# Side-chain changes in an antibody Fv against an immunity repressor

This site on the immunity repressor asks a binder to cover nonpolar side chains while accommodating the acidic groups, arginine and exposed backbone around them. The surface is mostly helical, with short stretches of loop. All structures and binding outcomes here are computed predictions, not measurements.

Target sequence: MTDEPRSLQIAQRLRGFLYDEGVPAIRLAQALGLSQSKIARRMTGTVALSIDELDVIADILGIRFEWLVTGNGPRFRPTTQD

Starting Fv: VH: QVQLQESGPGLVAPSQSLSITCTVSGFSLTDADINWVRQPPGKGLEWLGMIQDDGKTSYNSALKSRLSISKDNSKSQVFLKMNSLHTDDTARYYCAREVKLKLLYWGQGTTVTVSS VL: DIVLTQSPASLSASVGETVTITCRASGNVFNLVAWYQQKQGKSPQLLVYYASRLADGVPSRFSGSGSGTQYSLKINSLQPDDFGSYYCQHSKTDISTFGGGTKLEIK

Folding the sequences together gives this model.
């Protein structure tokens, strides 16, 4: 069996993050303008998260886009010293 | 064109109830989350509660026992009811449509004065 | 409920100055923070959402920043039209709150 598709890897990583941080998936649905069934299909990998959807998710969670997509590097964006 | 319009009683006596109607146009309440916010004269904004597209409600914890939010999707109306009024409930009351977790569209507000 | 504490409560500044308004949350709100401007006698208007994104039509001299429990609204090159009140709001949960507000007066 080859590695899972990128979209499923992203979905699994996102689900793990939401669980660990206590953020309900419904908050992402509301931010993306999606119904509960549509967000559920993305979280299971049935429908791929679009690049624009990933950008919004990364912004609202304060996580790095590269980490969300690839799993590489630190999860969180650096905090500025200002 | 998205619009929200609040309509309320103006003057209400203490201990009575407040009812305000938010009439909306340019969108369907089955696809929208509506928030209620008030502002006492010269003071800041206070979030009161919301009703989601599916009818689920959430309320400001300090006011929850006195608040009720409901809607009629077919009439494009959202209702705020507040019981046991105090003079401190004197404020401008707004309804606002939440779009993707932000209050993008606001009504003009309606002033309610609670006075004996 | 998560409490948002804004500072300062009021400030006066001259046209052309840069000002910063802060919003501190009692718990992590992630970047689910919005900023509103309210001019006297008017309804609030959205300026910033998701902590740092500008709403449509908002001049680029406004900017939002922050993470976790600390958020800021910055206004560069202050204009006469910028006086009024500013409020932060979180939407991390289905129970939202506003900050106490900041009144900005232009000298």
């Amino acid at each position: 069996m080859t590695d899972e598709p990128r979209s499923l890897q992203i979905a699994q990583r996102l689900r793990g993050f939401l669980y660990d941080e206590g953020v309900p998936a419904i908050r992402l649905a509301q931010a993306l303008g999606l119904s509960q069934s549509k967000i559920a299909r993305r979280m299971t990998g049935t429908v791929a998260l679009s690049i624009d959807e990933l950008d919004v998710i990364a912004d609202i969670l304060g996580i790095r886009f590269e980490w969300l997509v690839t799993g590489n590097g630190p999860r969180f964006r650096p905090t500025t010293q200002d | 064109q998205v619009q929200l319009q609040e309509s309320g009683p103006g003057l209400v006596a203490p201990s009575q109830s407040l009812s305000i109607t938010c009439t909306v146009s340019g969108f369907s309440l089955t696809d929208a989350d509506i928030n209620w916010v008030r502002q006492p004269p010269g003071k800041g904004l206070e979030w009161l509660g919301m009703i989601q597209d599916d009818g689920k409600t959430s309320y400001n914890s300090a006011l929850k026992s006195r608040l009720s939010i409901s809607k009629d999707n077919s009439k494009s109306q959202v209702f705020l009811k507040m019981n046991s009024l105090h003079t401190d409930d004197t404020a401008r009351y707004y309804c606002a449509r939440e779009v993707k977790l932000k209050l993008l569209y606001w009504g003009q507000g309606t002033t309610v004065t609670v006075s004996s | 409920d998560i409490v948002l504490t804004q500072s300062p409560a009021s400030l006066s500044a001259s046209v052309g100055e840069t000002v910063t308004i802060t919003c501190r949350a009692s718990g992590n709100v992630f970047n689910l923070v919005a900023w509103y401007q309210q001019k006297q006698g008017k309804s609030p208007q959205l300026l910033v959402y998701y902590a740092s994104r500008l709403a449509d039509g908002v001049p680029s001299r406004f900017s939002g920043s922050g993470s976790g429990t600390q958020y800021s609204l910055k206004i560069n090159s202050l204009q006469p039209d910028d006086f009024g009140s500013y409020y932060c709001q979180h939407s991390k949960t289905d129970i939202s709150t506003f900050g106490g507000g900041t009144k900005l007066e232009i000298k």

Binder residues are marked VH or VL, and numbering is sequential along each chain. Each trial alters the baseline, meaning the best design so far.

## Trial 1: VL S91->Y

Introduced into the baseline, VL S91->Y produces a predicted loss in binding. This CDR-L3 serine hydrogen-bonds to target R27 through its backbone. Tyrosine has the same backbone but yields no reliable pose, so its bulk may disturb the loop.

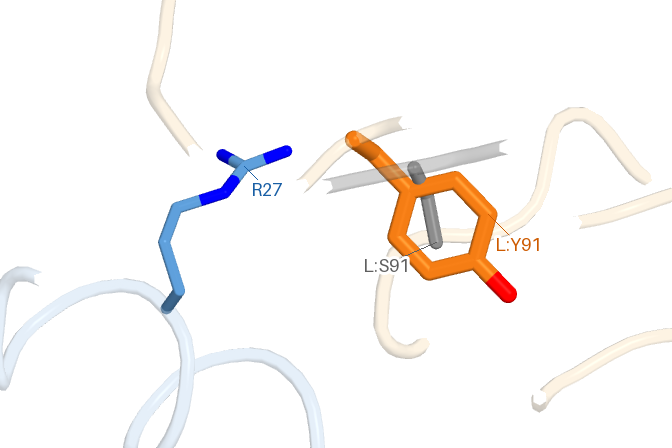
VL S91->Y beside target R27, with the old side chain gray, the new one orange and target residues blue. These views use one predicted model apiece and draw its polar contacts as dashes; the discussion ignores those that don't recur across predictions.

## Trial 2: VL L32->S

The VL L32->S variant's modelled engagement with the target likely fades. The CDR-L1 leucine rests against target I60, and a small polar serine probably covers it poorly. The variant cannot be placed with confidence.

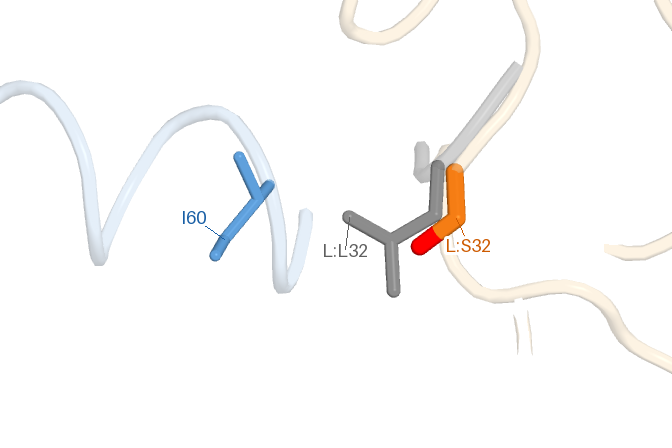
VL L32->S laid onto the baseline pose, near target I60.

## Trial 3: VL T93->R

For predicted binding, VL T93->R is detrimental. The threonine backbone hydrogen-bonds to target R27. Arginine may bring an unwelcome positive charge near that residue, although its placement is uncertain.

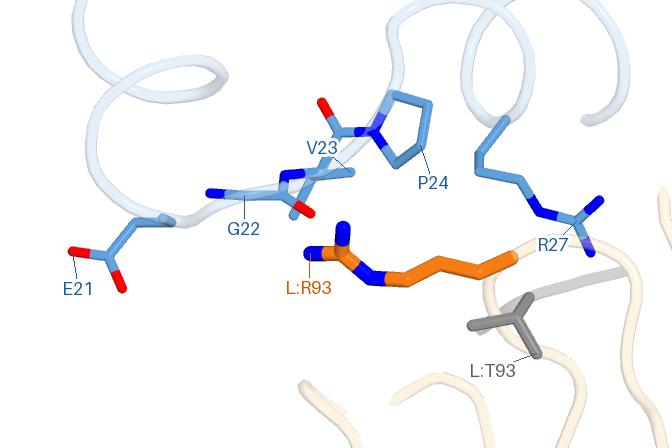
VL T93->R laid onto the baseline pose, with target E21 through P24 and R27.

## Trial 4: VH K100->S

In this binder, VH K100->S reduces computed binding. The CDR-H3 lysine lies against target A31. Serine gives no dependable pose and may be too short to replace that contact.

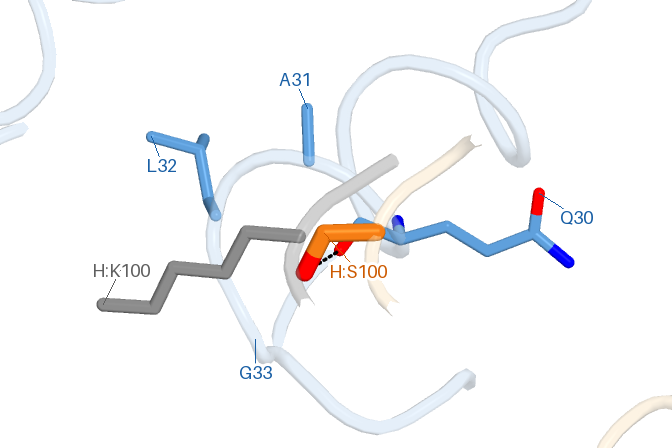
VH K100->S with target Q30 through G33.

## Trial 5: VH K100->P

Introduced into the baseline, VH K100->P produces a loss in predicted binding. Proline removes the long side chain that meets target A31 and constrains the backbone. Either could matter, but the complex is too uncertain to tell.

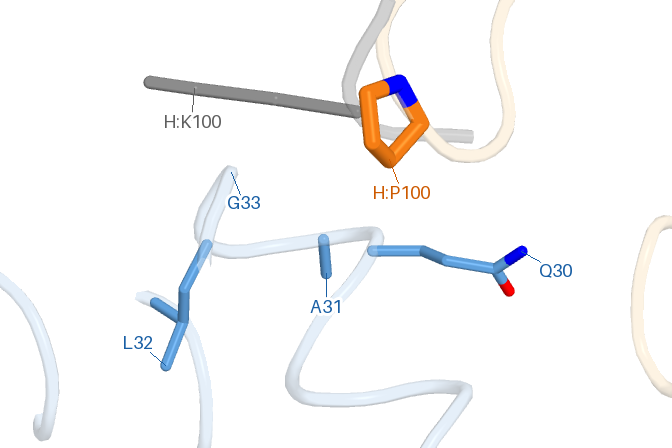
VH K100->P laid onto the baseline pose, with target Q30 through G33.

## Trial 6: VL F30->E

The VL F30->E variant's predicted engagement likely weakens. The CDR-L1 phenylalanine sits among target F17, E21, V23 and L61. Glutamate finds no convincing pose, plausibly because it brings a negative charge to a largely nonpolar patch that already holds one.

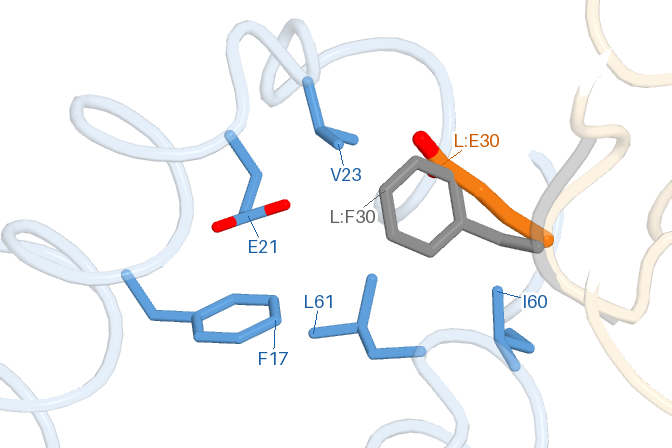
VL F30->E with target F17, E21, V23 and L61.

## Trial 7: VH L101->P

For modelled binding, VH L101->P is strongly beneficial, and the variant becomes the baseline. Leucine lies against target R27, Q30 and A31, whereas proline only grazes the first two.

VH K100 trades target A31 for I26 and approaches the like-charged R27. VL N31 gains a hydrogen bond to the target I60 backbone, while VL L32 loses its contact with I60 and VL R53 its salt bridge to target D59. These mixed contacts do not explain so large a gain, though proline may favor a useful CDR-H3 shape.

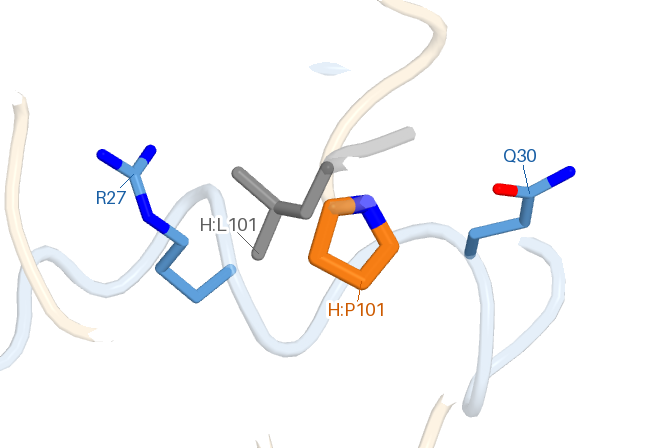
VH L101->P with target R27 and Q30, the old binder laid onto the new pose.

## Trial 8: VL F30->W

In this binder, VL F30->W sharply reduces predicted binding. The baseline phenylalanine now reaches target F76 as well as its earlier partners. Tryptophan yields no reliable complex, suggesting that the larger ring fits poorly in this particular arrangement.

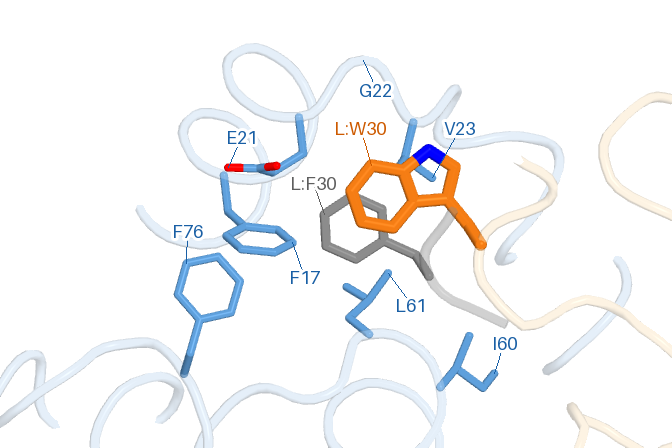
VL F30->W with target F17, E21, V23, L61 and F76.

## Trial 9: VL K92->F

Introduced into the baseline, VL K92->F produces a large computed loss in binding. Lysine hydrogen-bonds to the target E21 backbone and touches V23. A phenylalanine side chain cannot donate such a bond, which may be why no clear pose emerges.

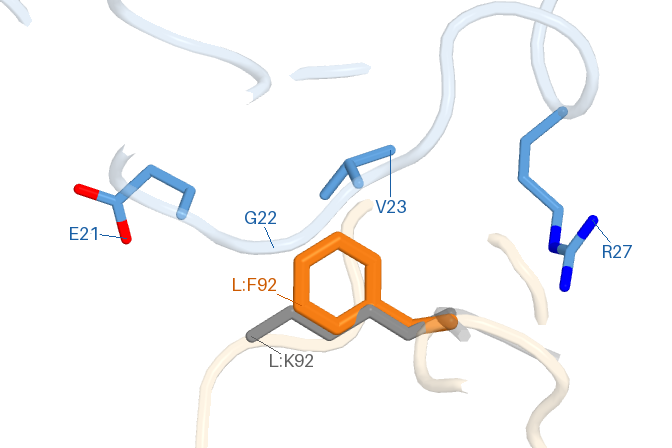
VL K92->F laid onto the baseline pose, with target E21, G22, V23 and R27.

## Trial 10: VL F30->M/Y50->A/D94->P

The VL F30->M/Y50->A/D94->P variant's modelled engagement likely fades greatly. Besides replacing the ring at VL 30, it removes the VL D94 salt bridge to target R27. It also loses VL Y50, which hydrogen-bonds to the backbone of target R27 and A31 and touches both, along with Q30 and I60. The new pose is uncertain, and no single change can be assigned the loss.

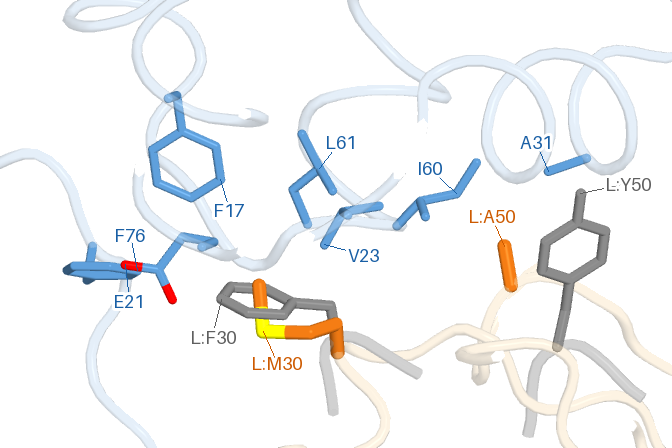
VL F30->M/Y50->A with target F17, V23, A31, I60 and L61.

## Trial 11: VL T93->K

For predicted binding, VL T93->K is strongly detrimental. Lysine keeps the backbone hydrogen bond to target R27 and adds contact with G22, but neighboring VL D94 loses its salt bridge to R27. Together with trial 3, this suggests that positive charge is poorly tolerated here.

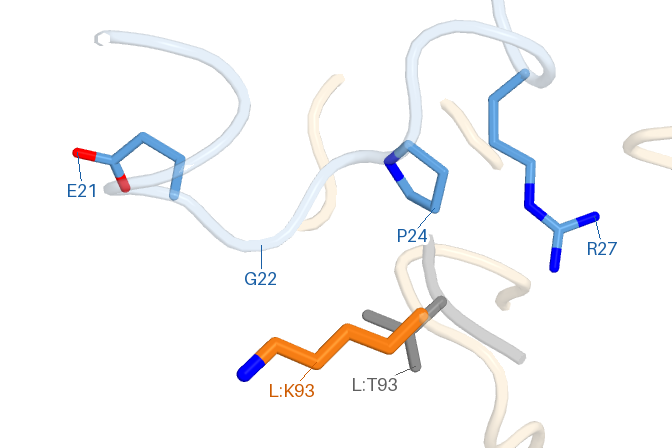
VL T93->K with target E21, G22, P24 and R27.

## Trial 12: VL F30->M

In this binder, VL F30->M alone reduces modelled binding. Methionine meets the same target residues as phenylalanine, so a flexible chain may simply cover them less well than a flat ring. The loss is smaller than in trial 10, implying that one or both of the other changes there add a cost.

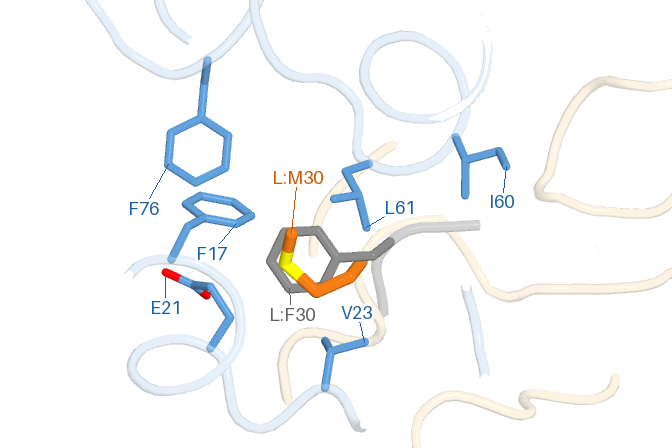
VL F30->M with target F17, E21, V23, L61 and F76.

## Trial 13: VH K100->Q/VH P101->L/VL F30->W

Introduced into the baseline, VH K100->Q/VH P101->L/VL F30->W produces a predicted gain in binding, and all three changes carry forward. Glutamine removes the like charge near target R27, hydrogen-bonds to the A31 backbone and touches A31 and G33. The restored leucine again covers target R27, Q30 and A31, while tryptophan meets F17, E21, V23 and L61 but not F76.

The pose shifts. VL L32 regains target I60, and VL Y50 and VL R53 reach V56. VL N31, VL Y50 and VL K92 lose hydrogen bonds to the target backbone at I60, R27 and E21, respectively. Tryptophan, costly alone in trial 8, apparently depends on its context, but the gain belongs to the combination.

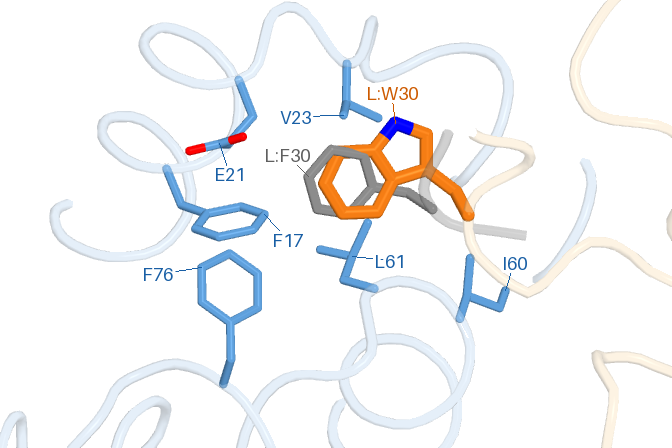
VL F30->W with target F17, E21, V23, I60, L61 and F76.

## Trial 14: VH D33->N

The VH D33->N variant's predicted engagement likely intensifies, and it becomes the baseline. Neither residue makes steady target contact from this CDR-H1 position, so contacts do not explain the gain. Removing a negative charge may act indirectly on nearby loops.

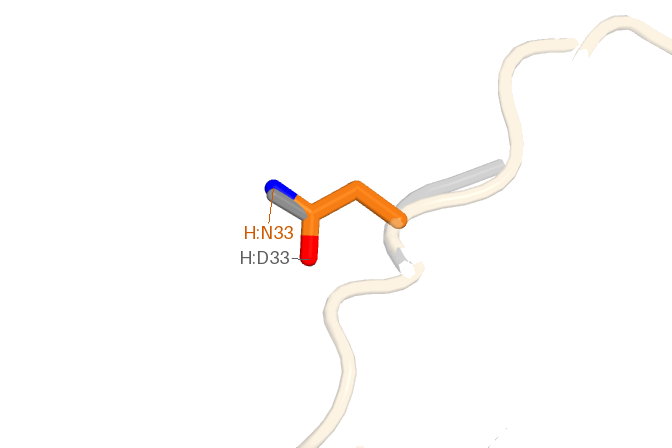
VH D33->N, with no target residue close enough to draw.

## Trial 15: VL R53->T

For computed binding, VL R53->T is strongly detrimental. The CDR-L2 arginine touches target V56 and forms a salt bridge with D59, while the shorter, neutral threonine makes no steady contact. VL Y50 also stops leaning on target A31 and V56, and VL W30 trades P24 for F76. A new VH E98 salt bridge to target R27 and a VL N31 hydrogen bond to the I60 backbone apparently fail to compensate.

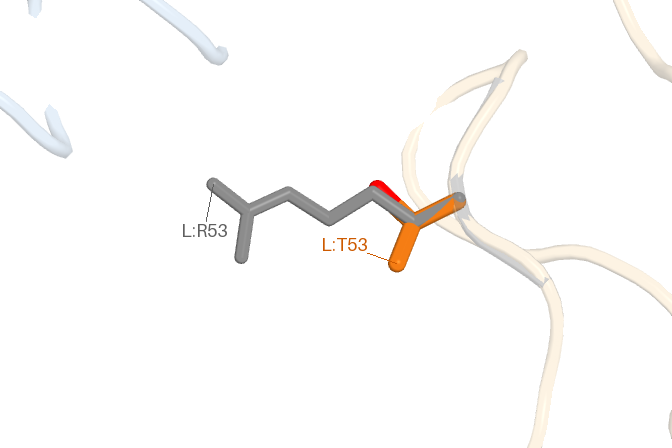
VL R53->T, the old binder laid onto the new pose, with no target residue close enough to draw.

## Final design

The best design comes from trial 14 and differs from the start by VH D33->N/VH K100->Q/VL F30->W. Its predicted binding is far better than the starting design's, and its interface is modelled with moderate confidence.

Final Fv: VH: QVQLQESGPGLVAPSQSLSITCTVSGFSLTDANINWVRQPPGKGLEWLGMIQDDGKTSYNSALKSRLSISKDNSKSQVFLKMNSLHTDDTARYYCAREVQLKLLYWGQGTTVTVSS VL: DIVLTQSPASLSASVGETVTITCRASGNVWNLVAWYQQKQGKSPQLLVYYASRLADGVPSRFSGSGSGTQYSLKINSLQPDDFGSYYCQHSKTDISTFGGGTKLEIK

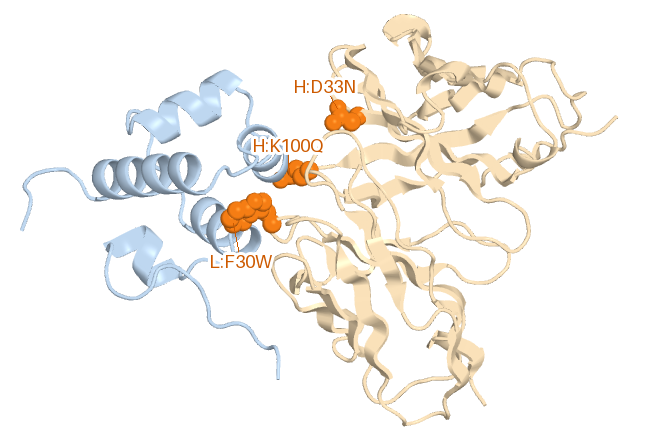
The final complex, with the target pale blue, the binder pale orange and side chains that differ from the start as orange spheres.

## What this target wants from a binder

The predictions favor an aromatic ring at VL 30 against target F17, V23 and L61, with tryptophan accepted alongside VH Q100 and VH L101. That pair supplies a neutral hydrogen-bond donor and a nonpolar side chain around target A31. VL L32 and VL Y50 cover target I60, VL N31 bonds to the D59 backbone, and a long, positive VL R53 pairs with the D59 side chain. The backbones of VL S91 and VL T93 hold target R27, and VH Q52 bonds to Q30. Outside the direct contacts, asparagine is preferred to aspartate at VH 33.

In the backgrounds tried, the predictions disfavor glutamate or methionine at VL 30, aromatic replacements at VL 91 or VL 92, positive charge at VL 93, small polar residues at VL 32 or VL 53, and serine or proline at VH 100.